# Fitting a nanobody to the Fe2OG dioxygenase domain of Sde_2812

The binder covers a patch of β-strands and adjoining loops on the Fe2OG dioxygenase domain of Sde_2812, a PKHD-type hydroxylase from Saccharophagus degradans. This surface mixes hydrophobic side chains with polar groups and exposed backbone. The binder is a 126-residue nanobody that meets it through its CDR1 and CDR3 loops.

Target sequence: KIFPPLFNCYQGGRSFGVHVDNAIRQVPGTPVKVRTDISMTLFLSEPDEYEGGELVIEDTYGSQSVKLAAGDMVLYPATSLHSVTPVTKGRRLASFFWLQS

Starting nanobody: EVQLVESGGGLVQAGDSLRLSCTASGRLSSIFTMAWFRQAPGKEREFVSVIRIGVGSTDYADSVRGRFSISADSAKNTVYLQMNSLKPEDTAVYYCAVINLILFSRRYRPSDFNHWGQGTQVTVSS

The predicted pose of the binder on its target:
Amino acid sequence: KIFPPLFNCYQGGRSFGVHVDNAIRQVPGTPVKVRTDISMTLFLSEPDEYEGGELVIEDTYGSQSVKLAAGDMVLYPATSLHSVTPVTKGRRLASFFWLQS
Amino acid sequence: EVQLVESGGGLVQAGDSLRLSCTASGRLSSIFTMAWFRQAPGKEREFVSVIRIGVGSTDYADSVRGRFSISADSAKNTVYLQMNSLKPEDTAVYYCAVINLILFSRRYRPSDFNHWGQGTQVTVSS
Repeated sequence: KIFPPLFNCYQGGRSFGVHVDNAIRQVPGTPVKVRTDISMTLFLSEPDEYEGGELVIEDTYGSQSVKLAAGDMVLYPATSLHSVTPVTKGRRLASFFWLQS
Repeated sequence: EVQLVESGGGLVQAGDSLRLSCTASGRLSSIFTMAWFRQAPGKEREFVSVIRIGVGSTDYADSVRGRFSISADSAKNTVYLQMNSLKPEDTAVYYCAVINLILFSRRYRPSDFNHWGQGTQVTVSS
């Protein structure tokens, strides 16, 4: 099952601090709840359209920094700590998905 | 830290086959993406093939599709690139690369990967 996607636009020095996603989320507008096992990010801006805005994913295997082309996607365990570094120039558009395994 | 060691390169004739190995040591997640890139003299490093462990999917550059096959032996922490019907244009240093995430991309770039091997030379004579 897929939790409905969220969209985000970062600009003007905005960032998202280190966190883990919720293990159980309510589907907006319904009483349905789903367990989220996999986090997904679909990149919607080209990397040269903004500065900063790297998705940093930290787990027991180290830290991975990801800034992919528009249309590209990364999957990682929902239990991973992750953050988005400040977007100091341009705009970073992305869509976020969660999957129940 | 992950360390990658390529092996299996060599000098072969056009039409021959060769199998490259990339053995990983250190900390790999149960899900990761491993790719082969190659660099011919005077050219940029270009994508060859990718395998996504945990999901079981693969992909290939158009120039090698149908001739090359990527596979894995998880018990040995090793990814293989079987190269059939080799052409002089396949001459390059072949590098393996890994990131401890699952990546899906239409165009894989060297900057998408965090750890690299030192490379193994493949030379295909006509």

All structures and outcomes here are predictions from a structural model, plausible but never measured. Residues are numbered sequentially along each chain, without an antibody numbering scheme. Each step alters the working design, the best nanobody so far, and is compared with it.

## Step 1: S105W and R106K

Introducing S105W and R106K is predicted to lower binding. In CDR3, the binder's Ser105 and the backbone of Arg106 both hydrogen-bond to target Asp72. The variant cannot be placed reliably, so its contacts are unknown, but tryptophan may be too bulky to replace a small hydroxyl donor.

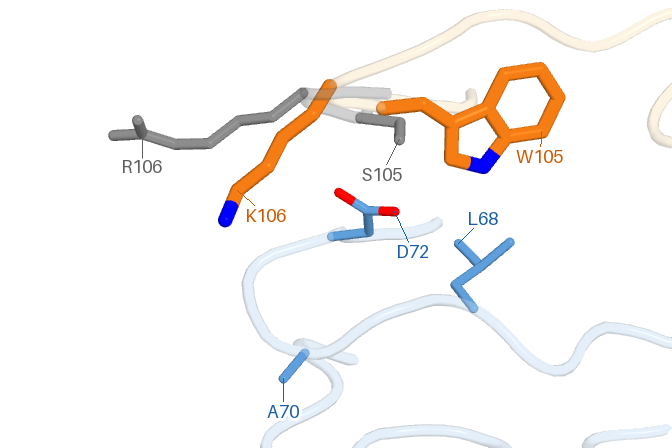
S105W and R106K near target Leu68, Ala70 and Asp72, with old side chains in gray, new ones in orange and target residues in blue. Each close-up shows one of several predicted models, with close polar atoms joined by dashes; the text counts only contacts that most of the models share.

## Step 2: I99N and I102M

The model says I99N with I102M weakens the interface. The binder's Ile99 rests against target Gln64, while Ile102 packs on target Leu75 and pairs with its backbone. No dependable binding mode emerges. Either the polar asparagine or the flexible methionine could be loosening this CDR3 stretch.

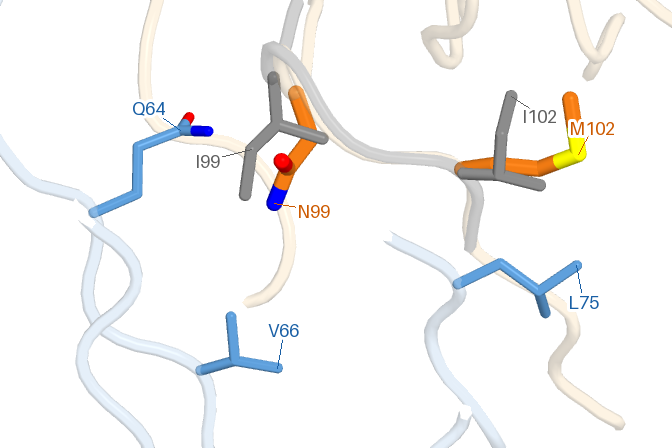
I99N and I102M with target Gln64, Val66 and Leu75.

## Step 3: I102L and N114Y

The binder is changed by I102L and N114Y, with no net effect expected on binding. Leucine, the same size as isoleucine, keeps the packing and backbone bond with target Leu75. Tyr114 trades a hydrogen bond to target Gln64 for packing on Gln64 and Ser65 and a bond to the Ser65 backbone. With no overall gain, the starting design stays.

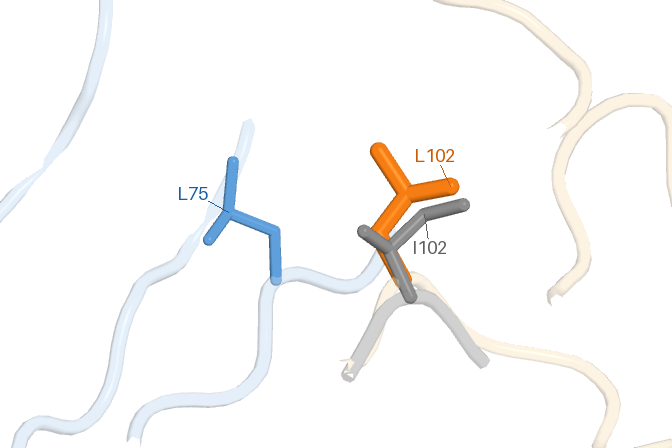
I102L beside target Leu75.

## Step 4: L101F and R106Q

In the L101F and R106Q variant, predicted recognition of the target is far poorer. The binder's Leu101 sits against target Ile57, Gln64 and Val74, where a rigid ring may not fit. Arg106 bonds through its backbone, which glutamine could also do. Crowding at 101 is therefore plausible, although the variant's position is too uncertain to show it.

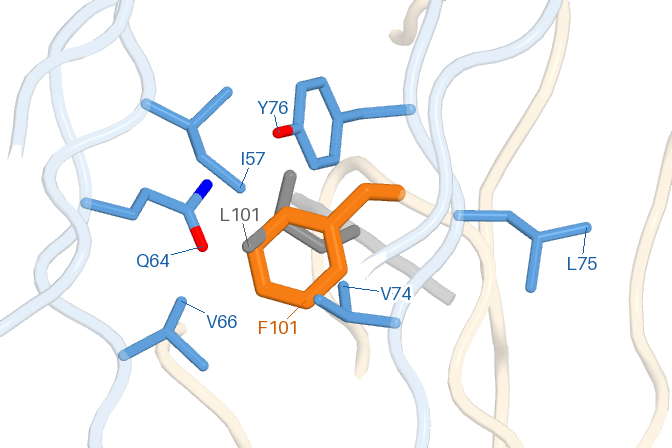
L101F among target Ile57, Gln64, Val74 and Tyr76.

## Step 5: S29T and I102F

The computed consequence of S29T and I102F is weakened binding. Ser29, in the binder's CDR1, lies against target Tyr61, and threonine adds only a methyl group. Phenylalanine puts a much larger shape where Ile102 meets target Leu75. The model settles on no clear arrangement, leaving the cause open.

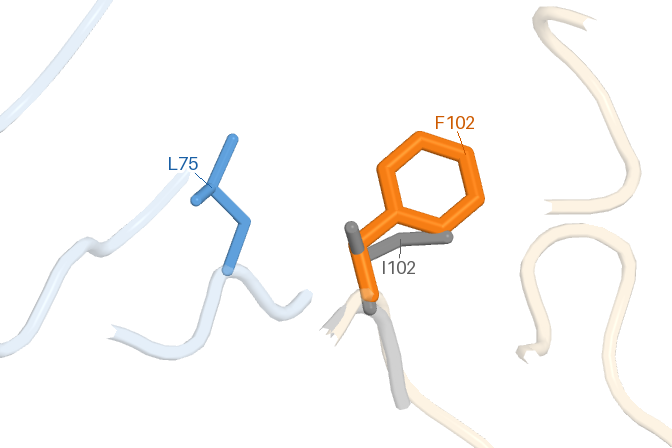
I102F beside target Leu75.

## Step 6: L101E and F104L

With L101E and F104L, the binder is predicted to bind much less readily. Glutamate brings a charge toward the target's hydrophobic Ile57 and Val74, while leucine removes the binder's ring from target Met73 and Leu75. Both could be costly, but there is no trustworthy complex to inspect.

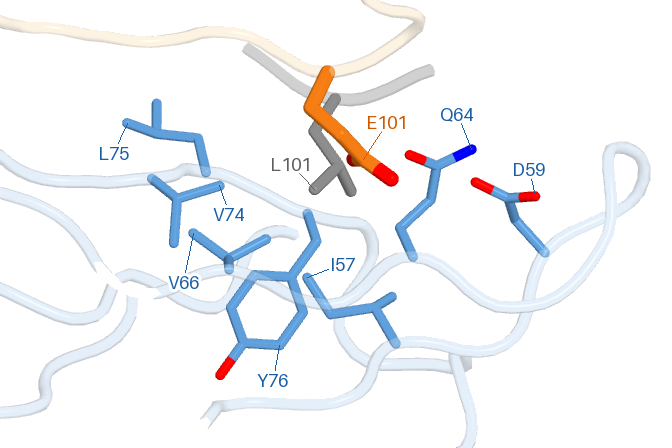
L101E near target Ile57, Asp59, Gln64 and Val74.

## Step 7: S29T and R109K

Introducing S29T and R109K should leave predicted binding about intact. Thr29 still packs on target Tyr61. The binder's Arg109 only grazes target Pro47 and Ala69, and lysine makes no lasting contact; its Asp112 also leaves target Leu68. The pair is not kept, but tolerance of S29T here casts suspicion on I102F in step 5.

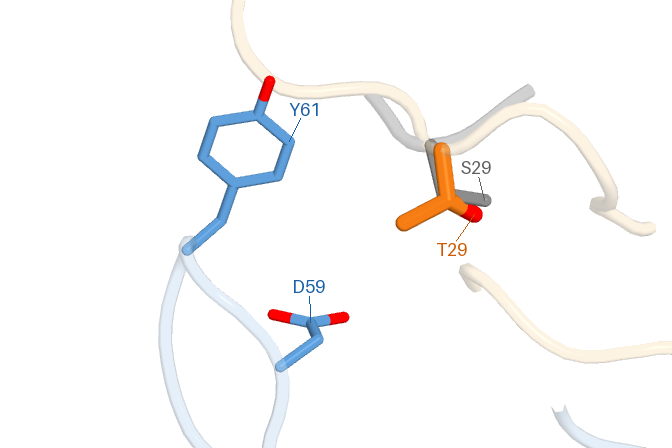
S29T near target Asp59 and Tyr61.

## Step 8: S29D and F104H

The model says S29D with F104H greatly weakens the interface. Aspartate places a charge beside target Tyr61, and histidine offers target Met73 and Leu75 a smaller, more polar ring than the binder's Phe104. Both may suit these surfaces poorly, though the variant finds no convincing placement.

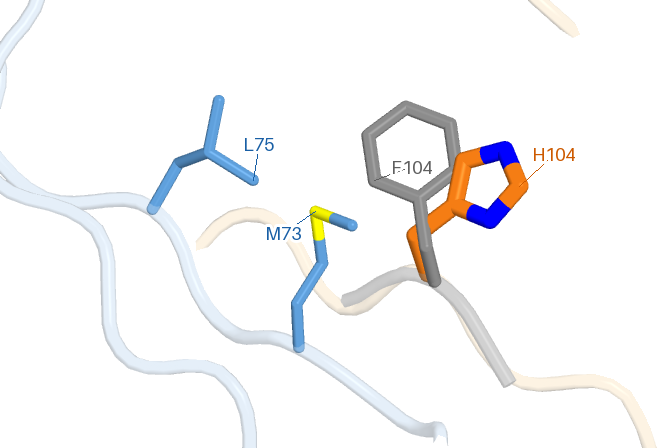
F104H beside target Met73 and Leu75.

## Step 9: V55I and L101V

The binder is changed by V55I and L101V, and predicted binding is enhanced. Position 55, in CDR2, has no stable target contact either way. Val101 gives up target Ile57 and Gln64, keeps Val74 and adds Tyr76. Nearby, the binder's Asn100 gains packing and a backbone hydrogen bond with Gln64 as Asn114 loses its bond there, and Leu103 reaches target Leu68.

A compact, β-branched residue may let CDR3 settle more closely, though an indirect effect of Ile55 remains possible. Both changes enter the working design.

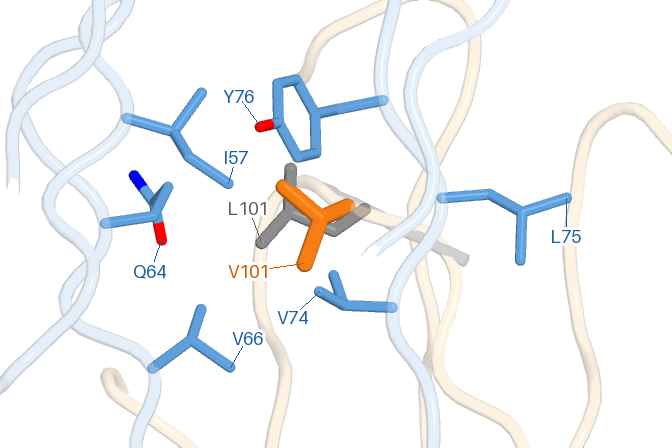
L101V among target Ile57, Gln64, Val74 and Tyr76.

## Step 10: I102M and R106N

In the I102M and R106N variant, modelled recognition is poorer than in the working design. Met102 keeps the backbone bond and packing with target Leu75. Asn106, however, loses the backbone bond to target Asp72 and only brushes it. That is the visible loss, but methionine's flexibility may also contribute.

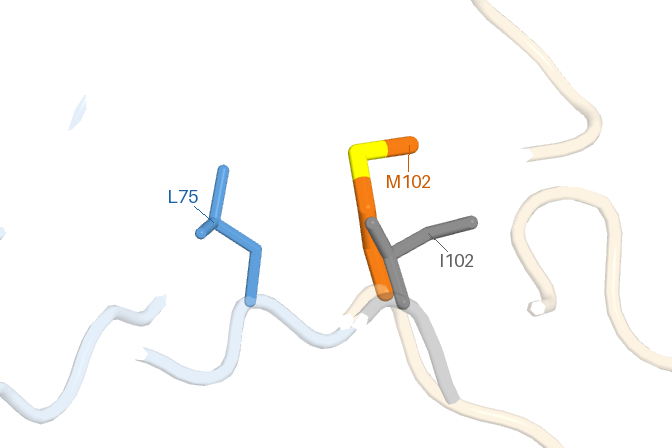
I102M beside target Leu75.

## Step 11: R27K and S29G

The expected consequence of R27K and S29G is roughly preserved binding. In CDR1, lysine lies against target Tyr61 as arginine does, while Gly29 nearly loses touch with that ring. The serine's packing seems to matter little here. The working design is unchanged.

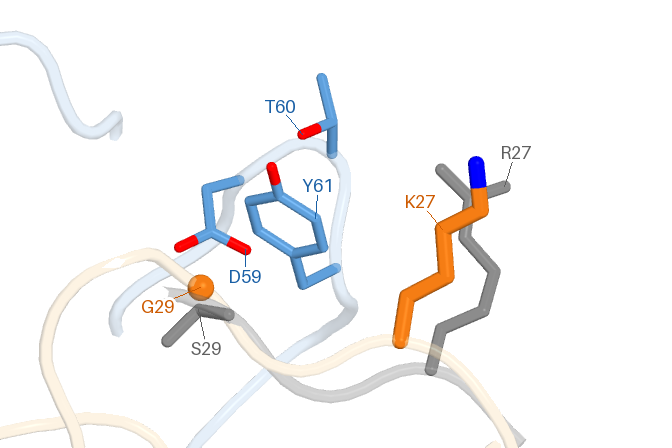
R27K and S29G near target Asp59, Thr60 and Tyr61.

## Step 12: L103W and N114D

With L103W and N114D, the binder is predicted to bind much more readily. Trp103 keeps leucine's packing on target Leu68 and Val74, and also packs on and hydrogen-bonds to Asp72. An indole suits such a border, offering a broad nonpolar face and an NH donor. Asp114 bonds to target Gln64, whereas Asn114 had shifted to the Ser65 backbone.

Elsewhere, the binder's Arg27 bonds to the target Thr60 backbone, Asn100 meets target Tyr61, and a close approach of like charges between binder Asp112 and target Asp72 disappears. Ser105 loses its packing on Asp72, and Arg109 a bond to the target Lys67 backbone. The two changes share the credit and are carried forward.

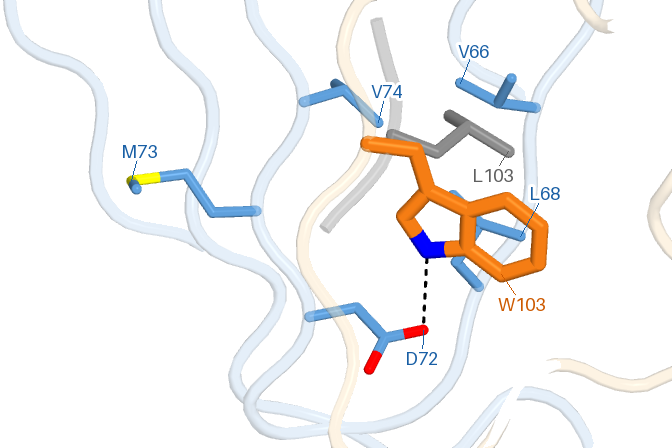
L103W among target Leu68, Asp72 and Val74.

## Step 13: S29T and I102V

Introducing S29T and I102V is predicted to lower binding sharply. Val102 retains its contacts with target Leu75, but CDR1 shifts. Thr29 leaves target Tyr61, Arg27 loses its bond to target Thr60, and Ile31 gains target Ile38 and Leu75. The binder's Asn100 also leaves Tyr61. Since S29T was tolerated earlier, the smaller valine may be prompting this rearrangement.

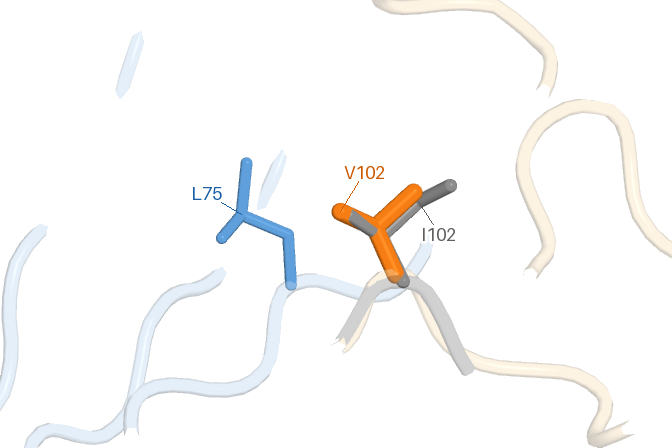
I102V beside target Leu75.

## Step 14: I31L and D112H

The model says I31L with D112H strengthens the interface. In CDR1, Leu31 keeps the packing on target Tyr76 and Pro77 and adds Ile38, perhaps because leucine branches farther from the backbone. His112 packs on target Leu68 as aspartate did, while removing a negative charge from the vicinity of target Asp72. Either could help, and both join the working design.

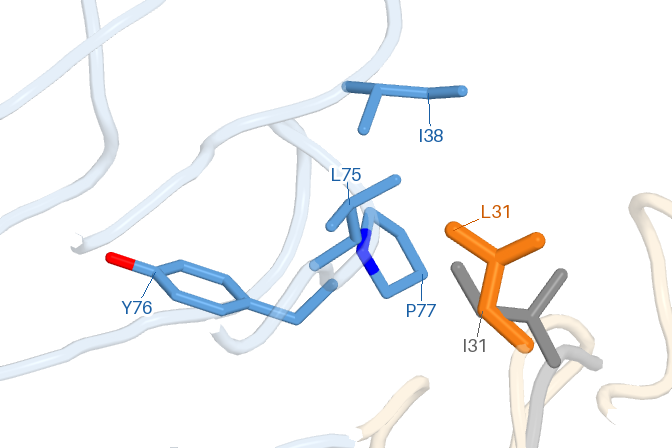
I31L among target Ile38, Leu75, Tyr76 and Pro77.

## Step 15: N100D and I102M

The binder is changed by N100D and I102M, and severe impairment of binding is predicted. Asp100 keeps its backbone bond to target Gln64 but loses packing on Tyr61 and Gln64, and sits near the target's negative Asp59. The binder's Ser29 also moves from Tyr61 to Pro77. Repulsion is a likely cause, although Met102, despite holding target Leu75, has now appeared in several poorer variants.

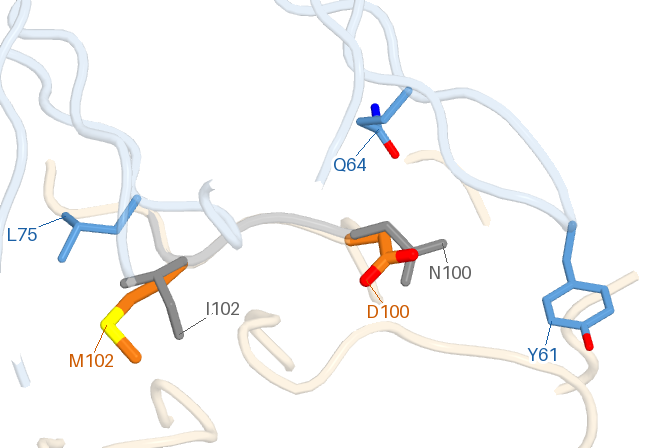
N100D and I102M with target Tyr61, Gln64 and Leu75.

## Step 16: R27Y and F104V

In the R27Y and F104V variant, computed recognition is far poorer. Tyr27 packs on target Asp59 and Tyr61 but lacks arginine's bond to the Thr60 backbone. Val104 still pairs with and packs on target Met73, yet falls short of Leu75. The binder's Ser29, Asn100 and His112 lose packing too, suggesting a looser interface overall.

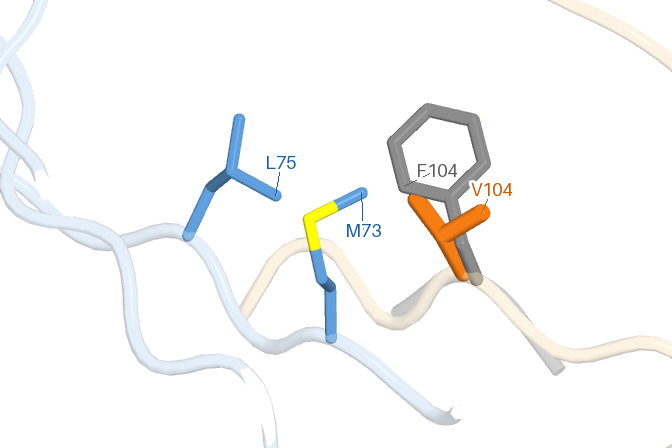
F104V beside target Met73 and Leu75.

## Step 17: S29D and F104S

The predicted consequence of S29D and F104S is greatly weakened binding, with no well-defined complex. Serine cannot cover target Met73 and Leu75 as the binder's phenylalanine does, and aspartate again brings charge toward target Tyr61. Losing the ring is a reasonable explanation, though neither change is tested alone.

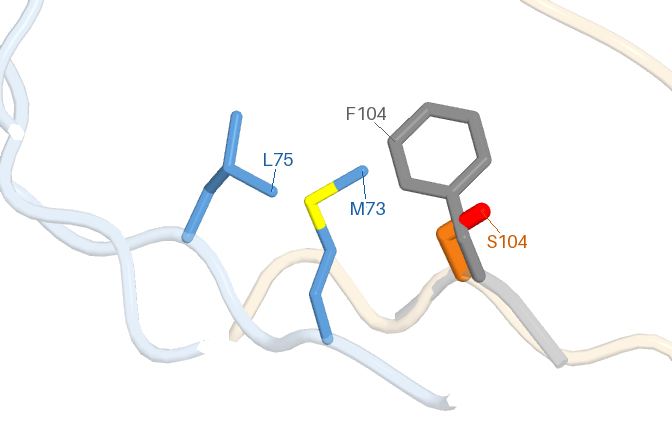
F104S beside target Met73 and Leu75.

## Step 18: R27F and S105R

With R27F and S105R, the binder is expected to bind much less readily. Phenylalanine cannot donate Arg27's hydrogen bond to the target Thr60 backbone. Arginine complements target Asp72 in charge but may be too long for the place Ser105 occupies. The variant's orientation is unresolved, so both explanations are tentative.

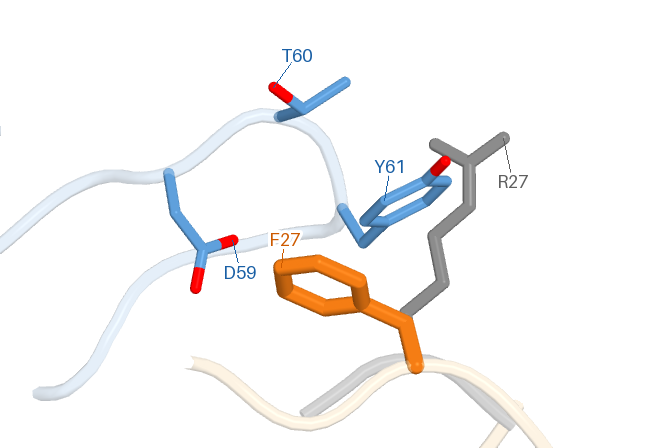
R27F near target Asp59, Thr60 and Tyr61.

## What this target wants from a binder

The best design comes from step 14 and carries I31L, V55I, L101V, L103W, D112H and N114D. Its interface is confidently modelled, and it is predicted to bind far better than the starting nanobody.

Final nanobody: EVQLVESGGGLVQAGDSLRLSCTASGRLSSLFTMAWFRQAPGKEREFVSVIRIGIGSTDYADSVRGRFSISADSAKNTVYLQMNSLKPEDTAVYYCAVINVIWFSRRYRPSHFDHWGQGTQVTVSS

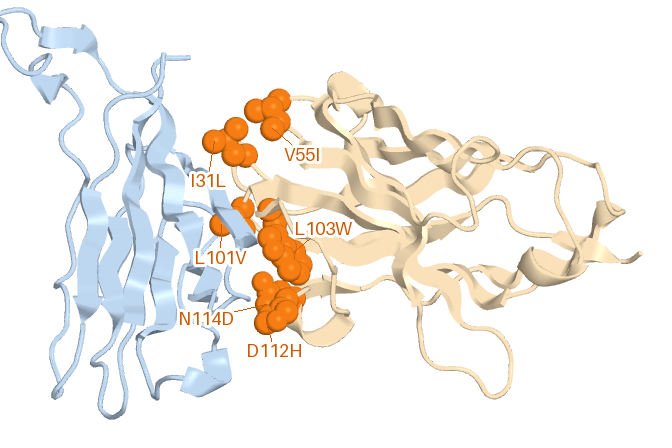
The final complex, with the target in pale blue, the binder in pale orange and side chains that differ from the start as orange spheres.

The predictions favor a CDR3 that lies along the target like an extra strand, with binder positions 102 and 104 pairing with the backbone of target Leu75 and Met73. They favor compact valine at 101 against target Val74, isoleucine or perhaps leucine at 102, and phenylalanine at 104 to span Met73 and Leu75. At 103, tryptophan serves both target Leu68 and Asp72, with small Ser105 adding a hydrogen bond to Asp72.

Around this core, the modelled preference is for binder Ile99, neutral Asn100 and Asp114 at target Gln64, and His112 at Leu68. In CDR1, it is for a long, basic residue at 27 near target Thr60 and Tyr61, a small uncharged one at 29, and leucine at 31 against target Ile38, Tyr76 and Pro77.

The predictions disfavor aromatic rings at binder position 27, acids at 29, 100 and 101, phenylalanine at 101, methionine, valine or phenylalanine at 102, smaller side chains at 104, and bulk at 105. Because every change came in a pair, these preferences are inferences, firmest where a pattern recurs with different partners, as at 102 and 104.